Mutations in a minibinder against a Streptomyces peptidoglycan binding-like domain

The target is the peptidoglycan binding-like domain-containing protein of Streptomyces sp. NTH33.

Target sequence: MPADPDGPGTLREGGTGPDVAELQQRLLRVPDVYRDGSTGGHYDSTLKAAVARFQLWYGISGDETGVYGDDTRRALESRTTLDDG

Starting binder sequence: MFTEEQFIKAANNLVELFRRGKVTPERFLEMVSEIVERAIKDGVDDEAIRRVVEEAREELERRQ

All structures and effects described here come from computation, and none has been measured experimentally.

1. The first variant mutates Ser33 to Gly in binder helix 2, where the serine rests against target Arg53 and hydrogen-bonds to target Trp57. Binding probably deteriorates. Glycine only grazes target Arg53 and Leu56, and the unreplaced hydrogen bond is a likely cause.

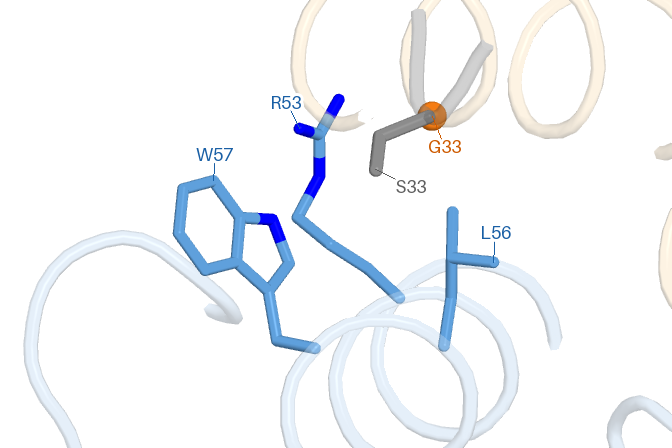
Ser33 to Gly near target Arg53, Leu56 and Trp57, with the old side chain gray, the new residue orange and target residues blue. Dashes in these pictures mark polar contacts in a single prediction; some don't hold up in repeat predictions, and the text doesn't count them.

2. This variant combines Glu30 to Gln, Glu37 to Ala and Ile49 to Phe. Both glutamates form salt bridges with target Arg53, Glu37 also with target Arg35, while Ile49 in helix 3 skims target Thr65. Predicted binding is far weaker. The binder cannot be placed reliably; removing both charges may be responsible, but no mutation is isolated.

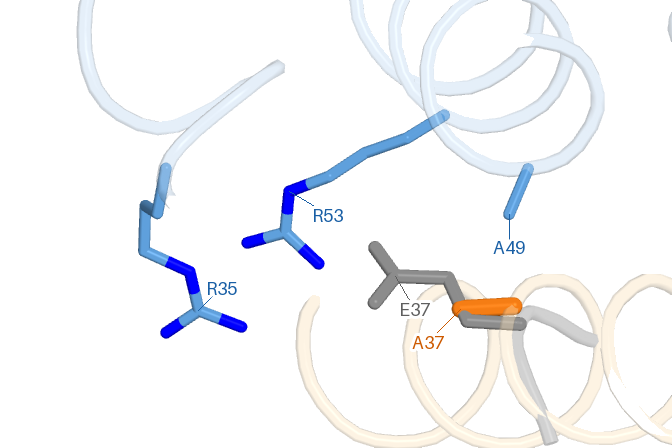
Glu37 to Ala, superposed on the parent pose, with target Arg35, Ala49 and Arg53.

3. Leu29 to Lys replaces a helix 2 residue lying against target Leu56 and Trp57. The mutation is expected to leave binding about as it is. Lysine keeps only the tryptophan contact, its long aliphatic stem plausibly standing in for leucine. The parent sequence is retained.

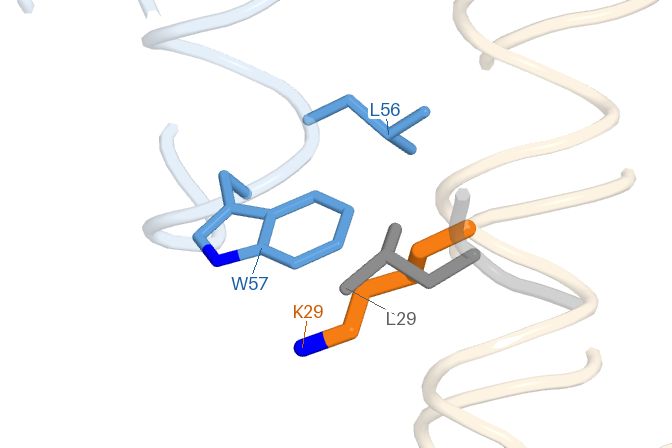
Leu29 to Lys beside target Leu56 and Trp57.

4. Arg63 to His alters the end of helix 3, which has no persistent contact with the target. The computed effect on binding is favorable, and this variant becomes the parent sequence. Histidine makes no lasting contact either, so the interface offers no explanation.

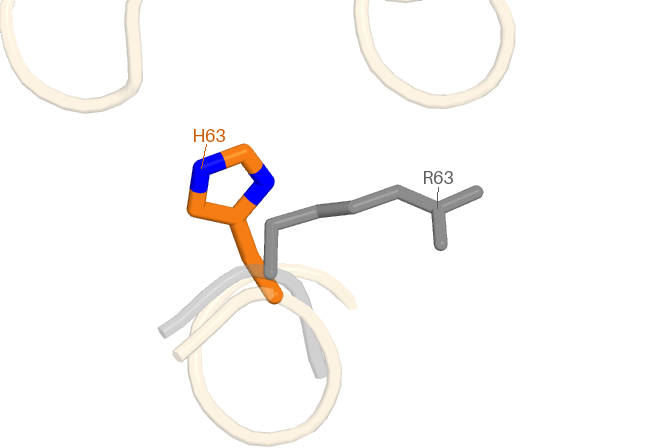
Arg63 to His, with no target residue near enough to draw.

5. Glu37 to Tyr replaces the acid that touches target Ala49 and pairs with target Arg53. The modelled interaction is weakened. Tyrosine lies across target Ala49, Ala50 and Arg53, and binder Glu34 takes up a salt bridge to the arginine. Neither apparently makes up for the charge at position 37.

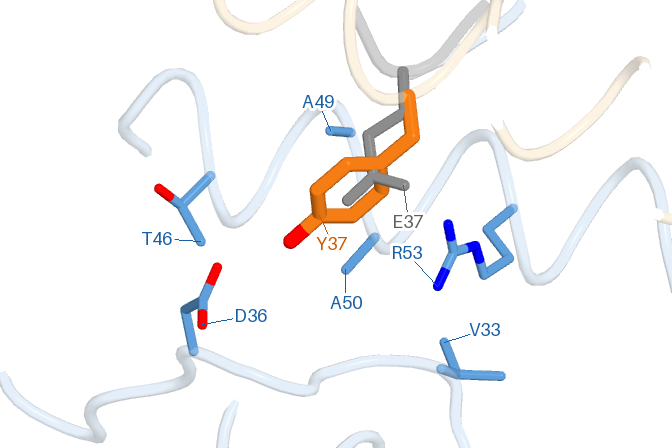
Glu37 to Tyr with target Ala49, Ala50 and Arg53 among its neighbors.

6. Leu29 to Tyr, Glu30 to Phe and Val36 to Met change three helix 2 residues that together cover target Leu56 and Trp57. Binding probably deteriorates sharply. The binder adopts a different pose, with both new rings against target Asp32 and Met36 against target Arg53 and Leu56. The combined bulk may not fit the original arrangement.

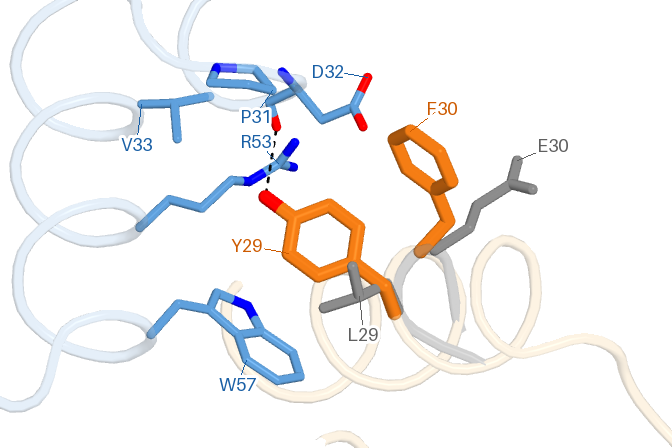
Leu29 to Tyr and Glu30 to Phe, with the old binder superposed on the new pose, near target Asp32, Arg53 and Trp57.

7. Ser33 to Gly recurs, now alongside His63, again replacing the serine that touches target Arg53 and bonds to target Trp57. Predicted binding is much weaker. The glycine backbone hydrogen-bonds to target Arg53, and binder Val32 replaces Val36 and Val53 against target Leu56, but nothing restores a bond to the tryptophan, which may explain the loss.

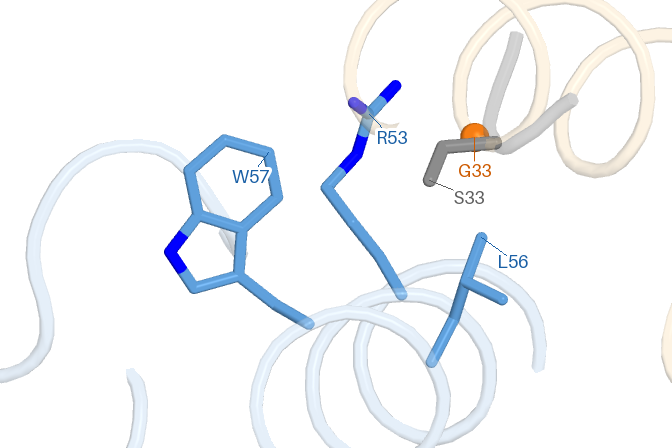
Ser33 to Gly facing target Arg53, Leu56 and Trp57.

8. This variant carries Leu29 to Lys, Arg50 to His and Arg57 to Gln. Leu29 contacts target Leu56 and Trp57; in helix 3, Arg50 grazes target Thr65, and Arg57 touches target Ser61 and bonds to the backbone of target Ile60. The mutations are predicted to strengthen binding, and all enter the parent sequence. His50 meets target Glu64 and hydrogen-bonds to target Thr65, backbone included, while Gln57 bonds to the backbones of target Gln55 and Ile60. Since Lys29 was neutral alone, these shorter polar side chains are the likelier contributors.

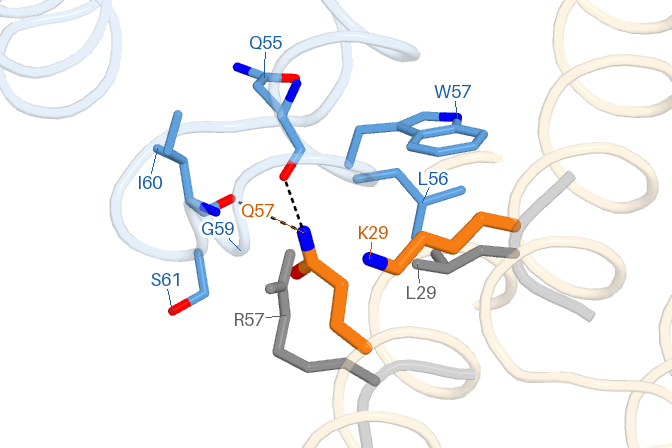
Arg57 to Gln and Leu29 to Lys, with target Gln55, Leu56, Trp57 and Ile60.

9. Ser33 to Gly, Glu34 to Asp and His50 to Gln come together. Ser33 bonds to target Trp57 and His50 to target Thr65, while Glu34 has no stable partner. The computed effect is favorable, making this the new parent sequence. Asp34 replaces Glu30 in a salt bridge with target Arg53, and Gln50 preserves the threonine bonds. Binder Glu26 now contacts target Trp57, and Lys29 bonds to that residue's backbone. These gains may offset the missing serine, although no single mutation can be credited.

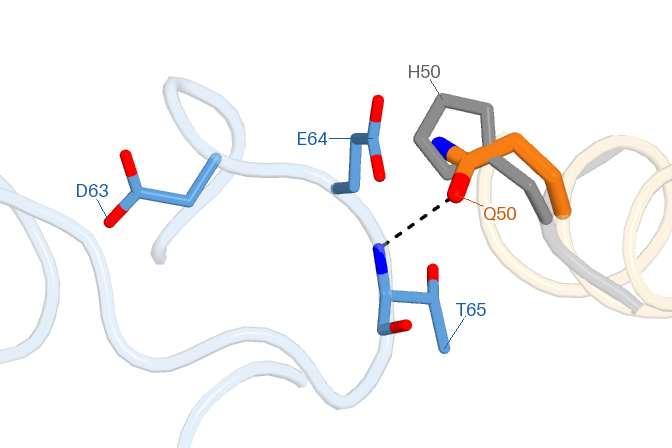
His50 to Gln beside target Asp63, Glu64 and Thr65.

10. Val32 to Met lengthens a helix 2 side chain resting on target Leu56. The modelled interaction is essentially preserved, and the parent sequence stands. Methionine keeps the contact and binder Gln57 also reaches the leucine, suggesting that either hydrophobic residue suffices.

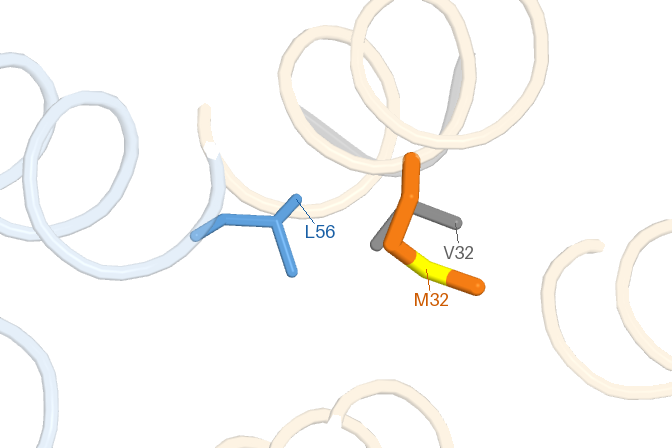
Val32 to Met against target Leu56.

11. Lys41 to Arg, Asp46 to Asn and Val53 to Phe replace binder residues that respectively touch target Thr46, pair with target Lys48 and touch target Thr65. Binding probably deteriorates. Phe53 spreads over target Ala52, Gln55, Leu56 and Thr65, but Arg41 makes only glancing contact and Asn46 reduces the salt bridge to a hydrogen bond. Those losses may outweigh the added packing, or the ring may crowd the site.

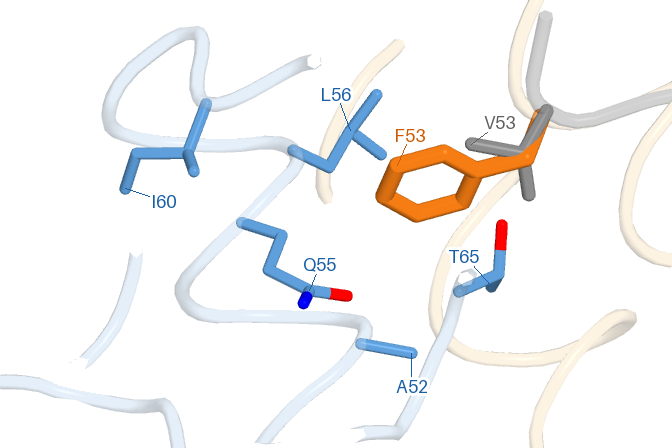
Val53 to Phe among target Ala52, Gln55, Leu56, Ile60 and Thr65.

12. The next mutations are Val32 to Ala, Asp34 to Ala and Leu60 to Phe. Val32 rests on target Leu56, which Leu60 brushes from helix 3, and Asp34 pairs with target Arg53. Predicted binding is far weaker. The alanines scarcely reach their partners and Phe60 finds none, so lost hydrophobic contact and charge pairing plausibly add up.

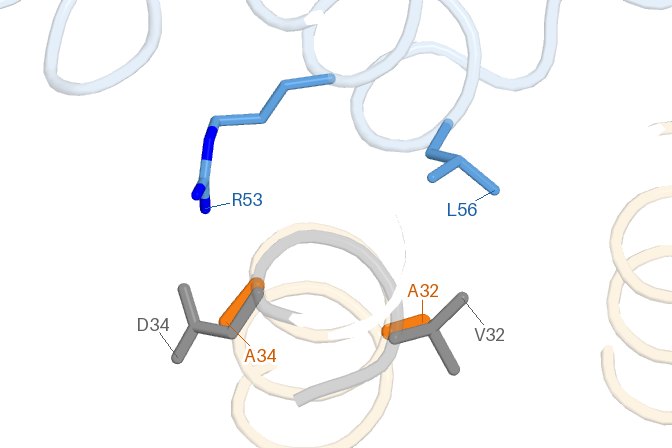
Val32 to Ala and Asp34 to Ala opposite target Leu56 and Arg53.

13. Gln50 to His reverts the residue that hydrogen-bonds to target Thr65. This is expected to leave binding about the same, and Gln50 is kept. Histidine makes equivalent bonds and also touches target Glu64. The gain in variant 9 therefore probably arose at positions 33 and 34.

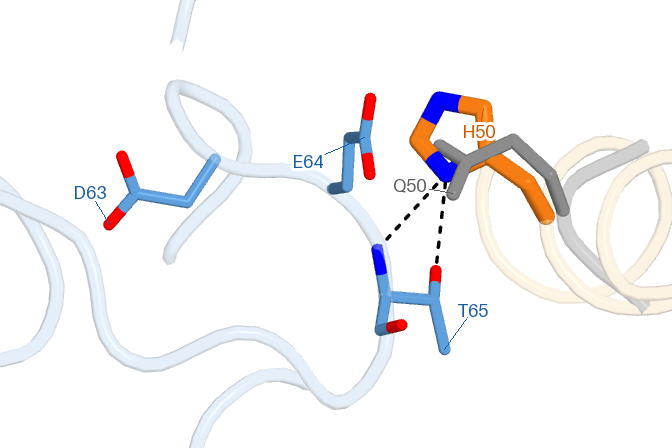
Gln50 to His beside target Asp63, Glu64 and Thr65.

14. Leu60 to Ile changes a residue in marginal contact with target Leu56. The computed effect is roughly neutral, leaving the parent sequence in place. Isoleucine is equally peripheral, which probably explains the tolerance.

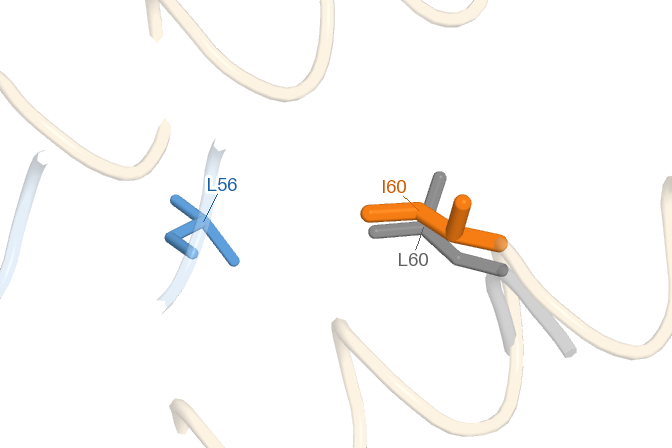
Leu60 to Ile near target Leu56.

15. Leu14 to Ala and Glu16 to Arg, in helix 1 and without lasting target contacts, accompany Lys29 to Gly, where the lysine lies along target Trp57 and bonds to its backbone. The modelled interaction is weakened. Glycine gives up the bond and most of the contact, a likely cause, though the helix 1 mutations could also disturb the fold.

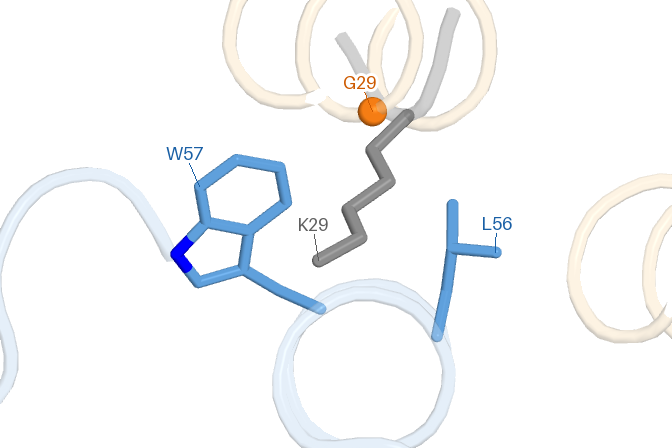
Lys29 to Gly near target Leu56 and Trp57.

16. Ile49 to Thr, Ala56 to Tyr and Gln57 to Thr all fall in helix 3. Ile49 and Ala56 lightly touch target Thr65 and Leu56 respectively, and Gln57 bonds to the backbones of target Gln55 and Ile60. Binding probably deteriorates. Tyr56 contacts target Leu56 and bonds to its backbone, but Thr57, perhaps too short, loses the glutamine's bonds. Binder Glu26, Val32 and Ile40 also lose contacts, so the cause may be shared.

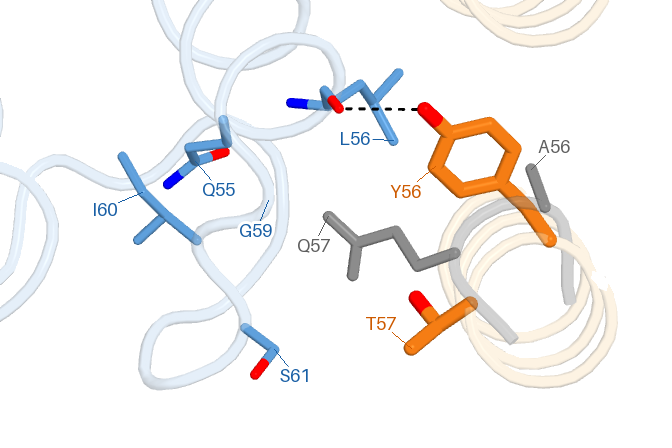
Gln57 to Thr and Ala56 to Tyr, with target Gln55, Leu56 and Ile60.

The best design is variant 9, which carries Lys29, Gly33, Asp34, Gln50, Gln57 and His63. It has a confidently modelled interface and is predicted to bind far better than the starting design.

Final binder sequence: MFTEEQFIKAANNLVELFRRGKVTPERFKEMVGDIVERAIKDGVDDEAIQRVVEEAQEELERHQ

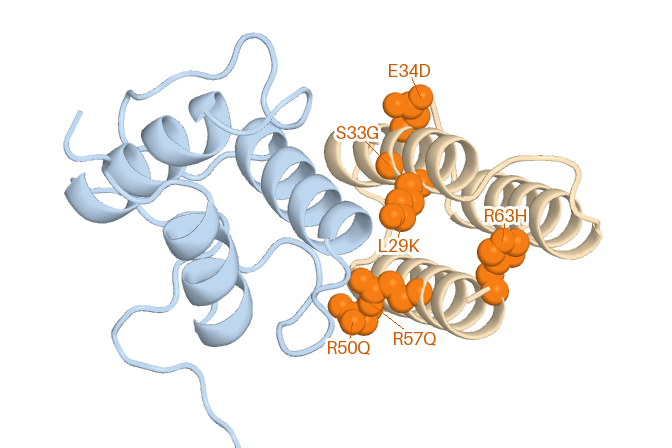
The final complex, with the target pale blue, the binder pale orange and side chains differing from the start as orange spheres.

The predictions favor a binder whose helix 2 offers acids at positions 34 and 37 to target Arg53, a hydrophobic residue such as valine or methionine at 32 to target Leu56, and long side chains, Glu26 and Lys29, to target Trp57. Binder Ile40 covers target Ser45, Lys48 and Ala49, while Lys41 meets target Thr46. In helix 3 they favor an acid at 46 for target Lys48, glutamine or histidine at 50 and valine at 53 for target Thr65, and glutamine at 57 for the backbones of target Gln55 and Ile60. Several of these preferences rest on combined mutations.

The predictions argue against removing those acids, truncating positions 29, 32 or 57, and introducing glycine at 33 without compensating contacts. No variant with an added phenylalanine or tyrosine improves predicted binding, even where the ring covers more of the target.